# A minibinder for T-cell receptor alpha chain V region RL-5

Target, T-cell receptor alpha chain V region RL-5: MFSASCSVTVVVLLITVRRTNGASVTQTEGPVILSEGSSLTLNCNYQTSYSGFLFWYVQYLHEGPQLLLQSTTENQRMEHQGFHATFVKKDSSFHLHKSSLQLSDSAVYYCALRRGASNKLTLGTGTLLKVELN

Starting binder: SEIEGLSEEQQKEYREEALKELIESQEQLEKARLEAHKSGSEAAKREAKRLRKRHARKFARYLKAKAAQ

The two are predicted to dock like this:
Amino acid sequence: MFSASCSVTVVVLLITVRRTNGASVTQTEGPVILSEGSSLTLNCNYQTSYSGFLFWYVQYLHEGPQLLLQSTTENQRMEHQGFHATFVKKDSSFHLHKSSLQLSDSAVYYCALRRGASNKLTLGTGTLLKVELN
Amino acid sequence: SEIEGLSEEQQKEYREEALKELIESQEQLEKARLEAHKSGSEAAKREAKRLRKRHARKFARYLKAKAAQ
Repeated sequence: MFSASCSVTVVVLLITVRRTNGASVTQTEGPVILSEGSSLTLNCNYQTSYSGFLFWYVQYLHEGPQLLLQSTTENQRMEHQGFHATFVKKDSSFHLHKSSLQLSDSAVYYCALRRGASNKLTLGTGTLLKVELN
Repeated sequence: SEIEGLSEEQQKEYREEALKELIESQEQLEKARLEAHKSGSEAAKREAKRLRKRHARKFARYLKAKAAQ
């Protein structure tokens, strides 16, 4: 009886460990609706057992996704077209920021992770951003 | 690779088809996520998860095709 209880505990721990050893990316759930000129923060958190690189892609209506930002080293702030993000290993994050939104920023934003040992891209669910006139 | 050995025109056609499939998968995923949210059913949630994985593969395929040009 105690033996069966111990067996169940071990199995649960092994299953849990294997599930958390995978790669995952979690980002702000959309839609996000903001006024022109507002500041933007889209969260991105990741889980991985290995080092890797973080990415933000932007996909405008009827277009293919384009690379917006890529991490190079941990804790380095990356900036492109008024967007910025910092790869923070301590927080497992690569949050996307812009201080003053334009109407043309309306798009779907994807956070992604590529582990150093793999060529596979782990893609977030995407966040629809709609920027409206004041 | 899928792109190795194709002519420039064949590579353009490959990229255009990959983009079309990506856009279609995004539409399918959005509809499935709405259905899962509205119904709350486990079957609808599993379908949305399946389509999200399929969409992610088409996203990656398009990025590889774009990088080859």

All structures here were predicted, and each swap's effect was judged from those predictions rather than measured.

## The patch around target Tyr57 and Pro65

The first variant paired the binder swaps p.Glu27Lys and p.Phe59Met. Glu27, in helix 1, had no steady target contact, while Phe59, in helix 2, lay against target Tyr57, Pro65, Tyr110 and Leu123. Predicted affinity came out behind that of the parent sequence, the best design so far. Lys27 grazed target Leu61, and Met59 lost Tyr57. A flexible chain may cover this patch less well than a ring, though either swap could have been responsible.

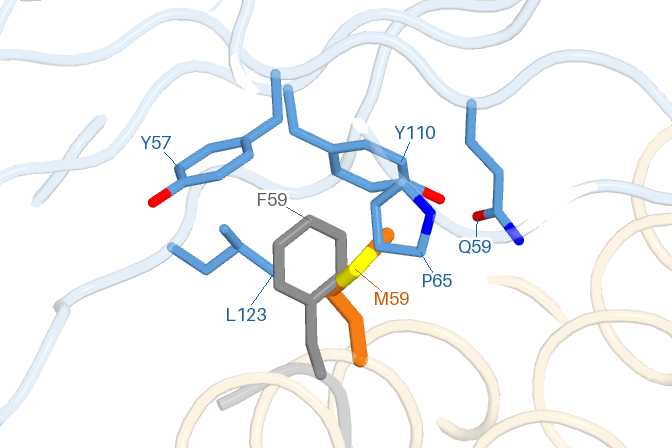
The p.Phe59Met swap (old side chain gray, new orange) beside target Tyr57, Pro65, Tyr110 and Leu123 (blue). Dashes in these pictures mark polar contacts in a single prediction; the text goes by what most predictions agree on, which may be fewer bonds.

Next, p.Phe59His changed that same ring alone. Modelled binding deteriorated sharply, and the binder could not be placed with confidence. Histidine is smaller and more polar, probably a poor match for this greasy surface.

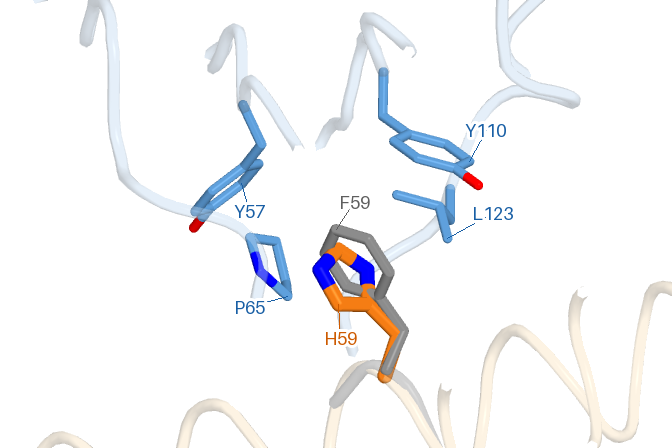
The p.Phe59His variant laid onto the parent pose, with target Tyr57, Pro65, Tyr110 and Leu123.

Binder Leu63, a turn further along, rested on target Tyr57. Following p.Leu63Asn, the target was predicted to be bound far worse than by the parent sequence. No reliable pose emerged, suggesting that an amide could not replace the hydrocarbon against this ring.

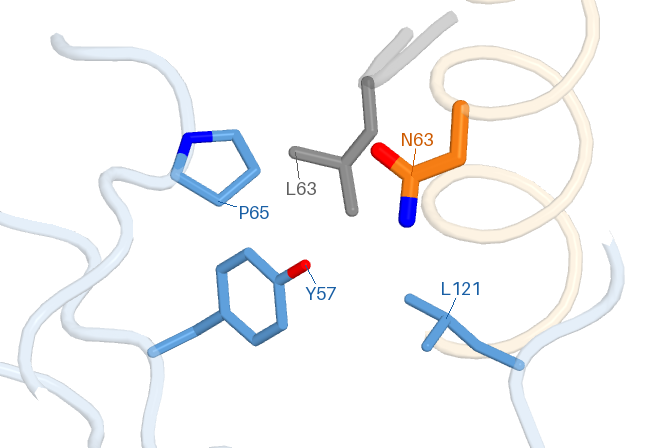
The p.Leu63Asn swap near target Tyr57, Pro65 and Leu121.

With p.Phe59Tyr, the binder ring lying on target Tyr57 and its neighbours gained a hydroxyl. Computed affinity fell far behind, and the pose was uncertain. The site may lack room or a hydrogen-bond partner for the added group.

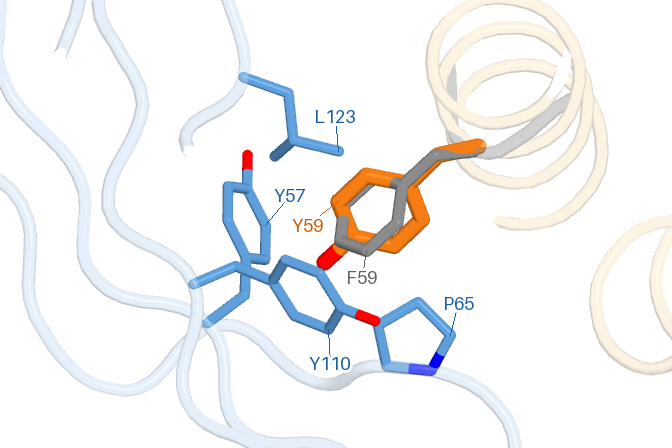
The p.Phe59Tyr variant laid onto the parent pose, with target Tyr57, Pro65, Tyr110 and Leu123.

## Around target Gln59, Leu123 and Thr125

The swaps p.Gln26Ile and p.Ala56Asp came together. In helix 1, Gln26 hydrogen-bonded to and leaned on target Gln59; in helix 2, Ala56 brushed target Leu123. Predicted binding deteriorated greatly, leaving no trustworthy pose. Losing the hydrogen bond or putting a charge beside leucine could each have been costly.

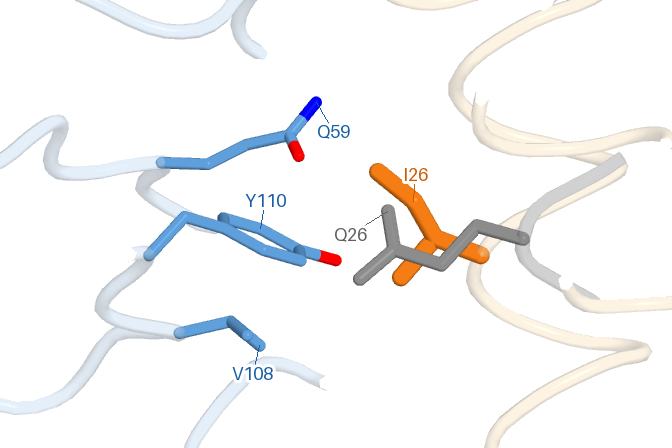
The p.Gln26Ile swap near target Gln59, Val108 and Tyr110.

Binder Arg52, in helix 2, lay against target loop residue Thr125. Following p.Arg52Glu, the target was expected to be bound better, and this variant became the parent sequence. Glu52 also lay against Thr125, so the contacts did not explain the gain.

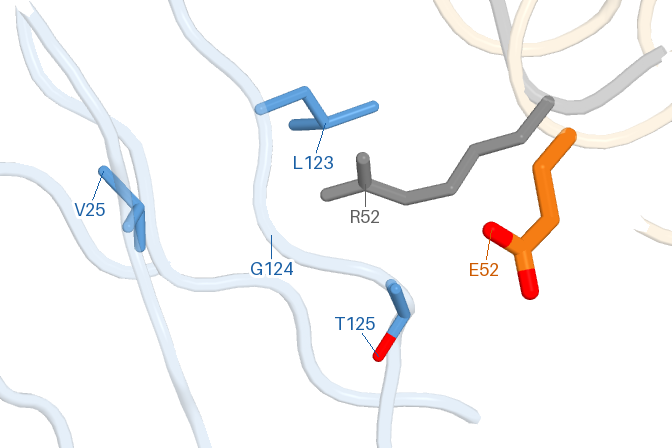
The p.Arg52Glu swap beside target Leu123, Gly124 and Thr125.

Another variant combined p.Leu19Ala and p.Ala56Glu. Leu19, in helix 1, skimmed target Glu63 and Gly64, and Ala56 now sat on target Leu123. Predicted affinity came out behind the parent's. Ala19 made no steady contact, while Glu56 packed against Leu123 and hydrogen-bonded to its backbone. That bond may not have repaid the cost of partly burying a charge or trimming Leu19.

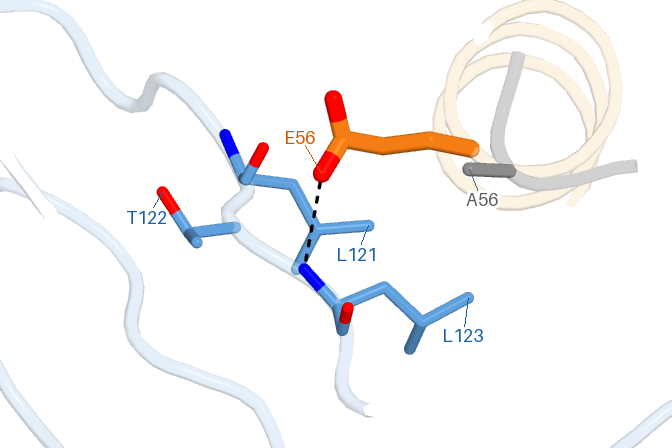
The p.Ala56Glu swap beside target Leu121, Thr122 and Leu123.

Then p.Glu52Leu replaced the glutamate resting on target Thr125. Modelled binding held steady, and the parent sequence stayed. Leu52 kept that contact, while others came and went elsewhere. A negative charge was apparently not essential here.

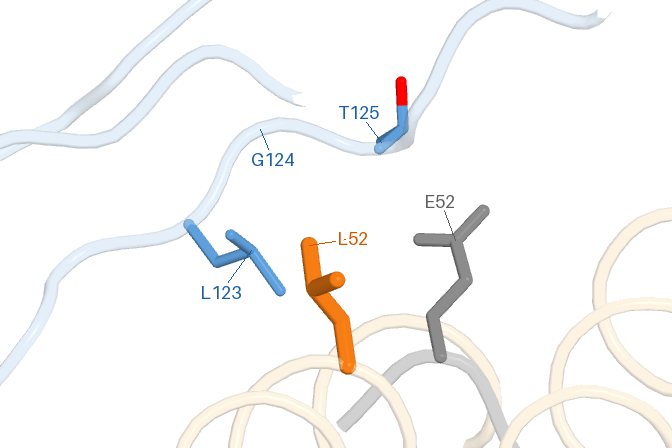
The p.Glu52Leu swap beside target Leu123, Gly124 and Thr125.

In helix 1, Gln26 now hydrogen-bonded to target Tyr110, and His37 had no steady partner. Following p.Gln26Trp and p.His37Asp, the target was predicted to be bound far better, and both swaps were carried forward.

The pose shifted. Trp26 hydrogen-bonded to the backbone of target Gln59 and nestled against Gln59, Tyr60, Leu61, Ala107, Val108 and Leu128, while Asp37 only grazed target Lys130. Binder Arg33 lost its hydrogen bond to the target Thr125 backbone. An indole offers a broad nonpolar face plus a hydrogen-bond donor, which plausibly suited this site, although neither swap was tried alone.

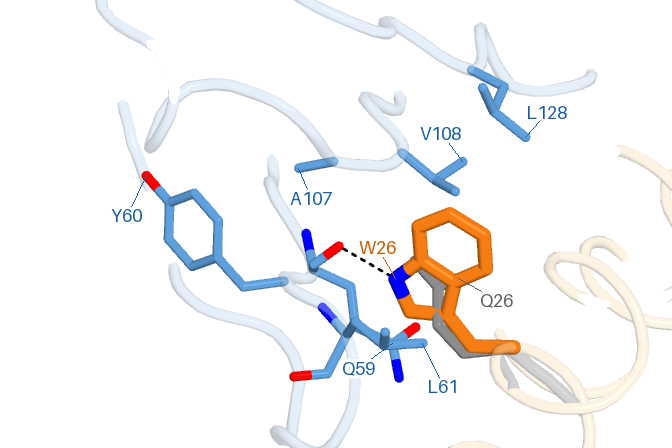
The p.Gln26Trp swap, with the old binder laid onto the new pose, among target Gln59, Tyr60, Leu61, Ala107, Val108 and Leu128.

## Target Pro65 and Leu128

The swap p.Tyr62Glu replaced a helix 2 ring that lay on target Pro65. Computed affinity came out far behind the parent's, with no dependable pose. Aromatic rings stack well on proline, and a carboxylate probably offered no substitute.

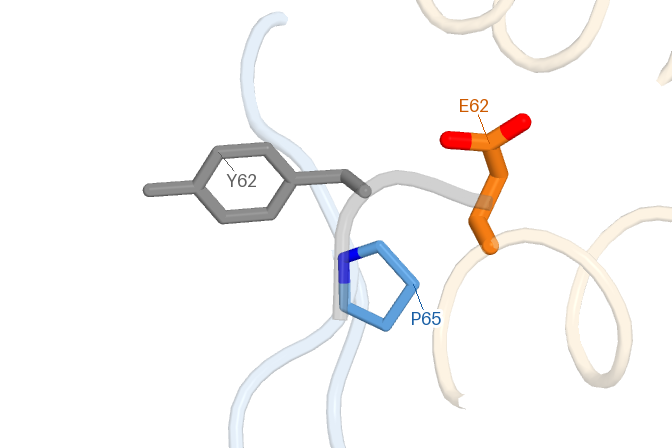
The p.Tyr62Glu swap beside target Pro65.

Next came p.Leu29Phe with p.Leu63Ile. Leu29, in helix 1, touched target Leu128, and Leu63 now reached target Tyr57, Leu121 and Leu123. Predicted binding held steady, so neither swap was kept. Phe29 stayed on Leu128, and Ile63 traded the leucines for Pro65 while keeping Tyr57. Binder Arg33 left target Pro31 and came near the like charge of Lys130, possibly offsetting any benefit.

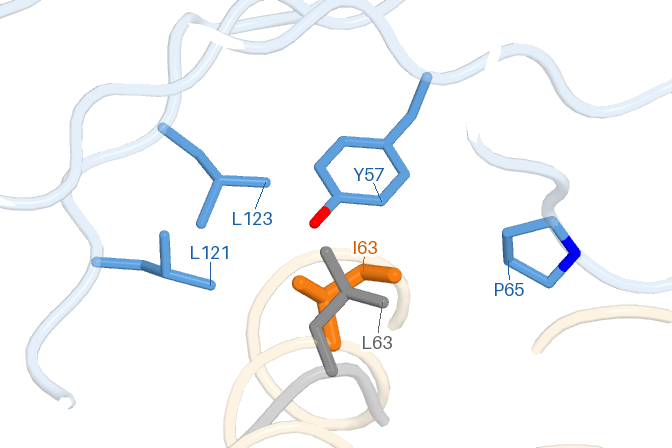
The p.Leu63Ile swap among target Tyr57, Pro65, Leu121 and Leu123.

The same p.Leu63Ile swap was then paired with p.Arg33Gln, whose helix 1 arginine rested on target Pro31 and Leu128. Following these changes, the target was expected to be bound better, and this variant became the parent sequence. Gln33 kept the arginine's contacts, and Ile63 again settled on Tyr57 and Pro65. Removing a positive charge near target Lys130 may have helped, but the credit could not be divided.

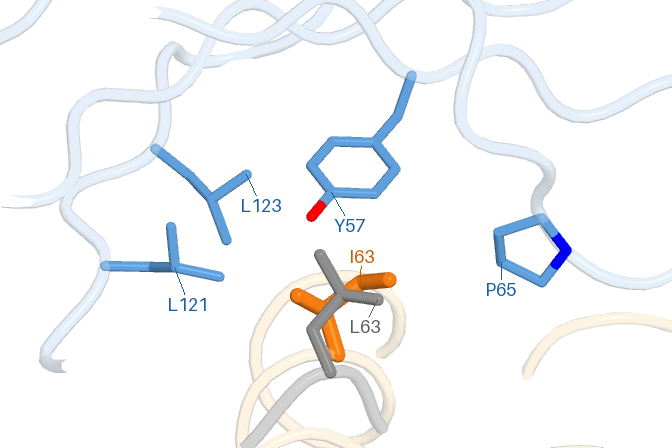
The p.Leu63Ile swap, made alongside p.Arg33Gln, among target Tyr57, Pro65, Leu121 and Leu123.

## Target Tyr110 and the surrounding loops

In helix 2, p.His55Ser accompanied p.Lys64Phe. His55 hydrogen-bonded to target Gln59 and Tyr110 and pressed on Val108 and Tyr110; Lys64 just reached target Leu121. Predicted affinity fell far behind, and the placement was unreliable. Serine was probably too short to bridge those partners, though Phe64 may also have contributed.

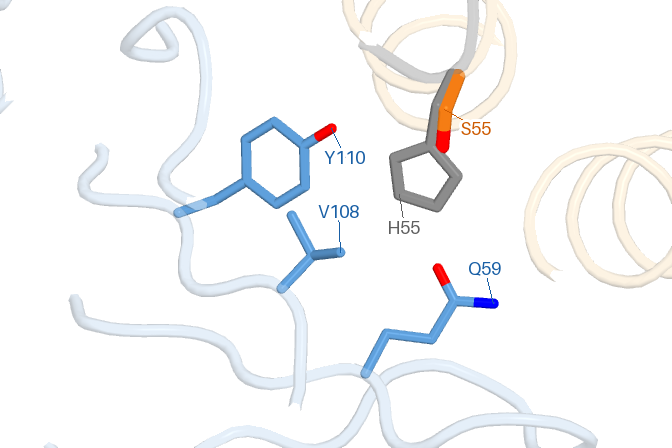
The p.His55Ser variant laid onto the parent pose, with target Gln59, Val108 and Tyr110.

The pair p.Lys49Asn and p.Phe59Ile also altered helix 2. Lys49 formed a salt bridge with target Glu29 and a hydrogen bond to the Gly30 backbone, while Phe59 still covered the Tyr57 patch. Modelled binding deteriorated steeply. Asn49 had no steady contact, and Ile59, like methionine earlier, lost Tyr57, although it reached target Gln59. Both losses could have mattered.

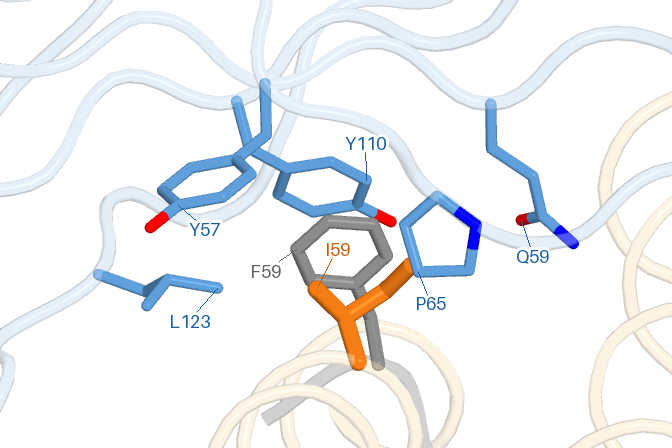
The p.Phe59Ile swap among target Tyr57, Gln59, Pro65, Tyr110 and Leu123.

By now binder Asp37 formed a salt bridge with target Lys130, and Glu52 lightly touched target Gly30 and Pro31. Following p.Asp37Lys and p.Glu52Arg, the target was predicted to be bound about as well as by the parent sequence, which was retained. Lys37 lay on target Ile33. Arg52 hydrogen-bonded to the backbones of target Thr28 and Gly126 and packed against Glu29 and Thr125. These gains perhaps balanced the loss of the salt bridges from binder Asp37 and Lys49.

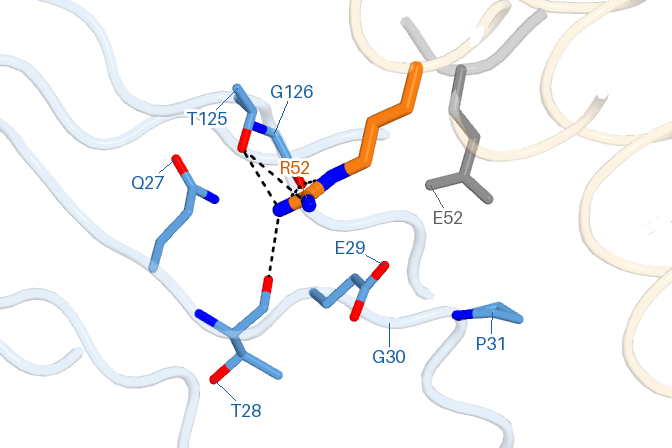
The p.Glu52Arg swap near target Thr28, Glu29, Thr125 and Gly126.

The swap p.Ile63Val shortened the side chain lying on target Tyr57 and Pro65. Computed affinity came out far behind the parent's. Val63 touched target Leu121 instead, suggesting that nonpolar character was not enough without the reach of leucine or isoleucine.

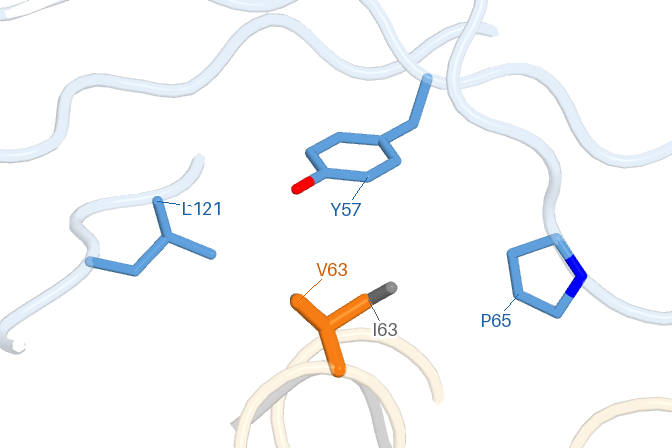
The p.Ile63Val swap near target Tyr57, Pro65 and Leu121.

In helix 1, p.Leu19Phe came with p.Glu30Arg. Leu19 brushed target Gly64 and Pro65, and Glu30 lay against target Leu61. Predicted binding deteriorated sharply, and no convincing pose remained. Crowding of the loop or the reversed charge might have been the cause; the contacts did not say which.

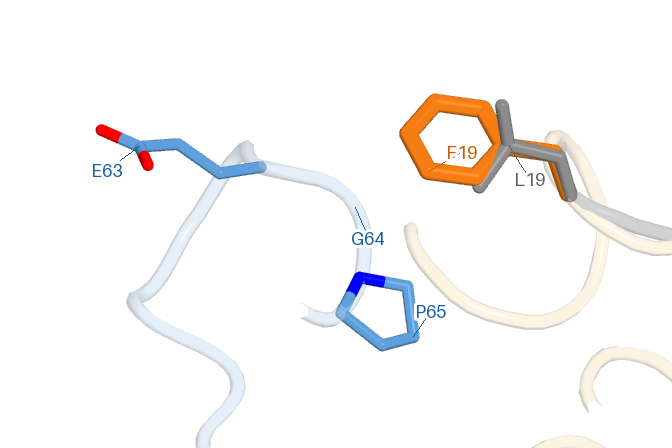
The p.Leu19Phe variant laid onto the parent pose, with target Glu63, Gly64 and Pro65.

## The whole interface

The best design carried p.Gln26Trp, p.Arg33Gln, p.His37Asp, p.Arg52Glu and p.Leu63Ile. It had a confidently modelled interface and was predicted to bind far better than the starting binder.

Final binder: SEIEGLSEEQQKEYREEALKELIESWEQLEKAQLEADKSGSEAAKREAKRLEKRHARKFARYIKAKAAQ

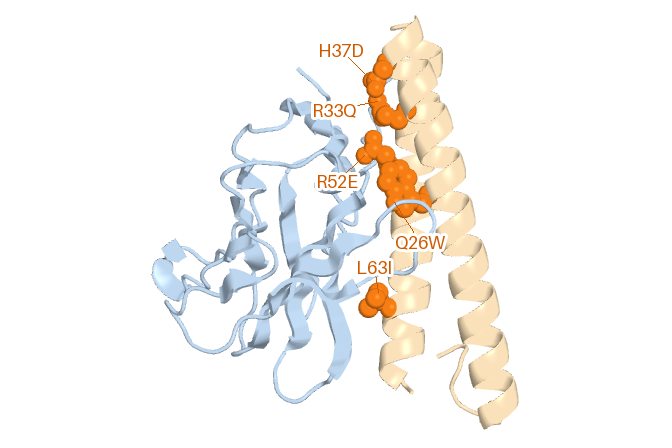
The final complex, with the target pale blue, the binder pale orange and side chains that differ from the start as orange spheres.

The predictions favored a binder that covered two largely nonpolar areas. On target Tyr57, Pro65, Tyr110 and Leu123, they favored phenylalanine at binder position 59, flanked by an aromatic ring at 62 and isoleucine or leucine at 63. Between target Gln59, Leu61, Val108 and Leu128, the best design placed tryptophan at 26, with His55 nearby hydrogen-bonding to target Gln59 and Tyr110.

At the rim, that design set binder Lys49 against target Glu29, and neutral Gln33 and acidic Asp37 near target Lys130, though these choices were tested only in pairs. Binder position 52 was more forgiving, with leucine matching glutamate.

The predictions disfavored histidine or even tyrosine at binder position 59, glutamate at 62, and a polar or shorter side chain at 63. On the weaker evidence of paired swaps, they also argued against aliphatic side chains at 59, acids at 56 and shrinking His55.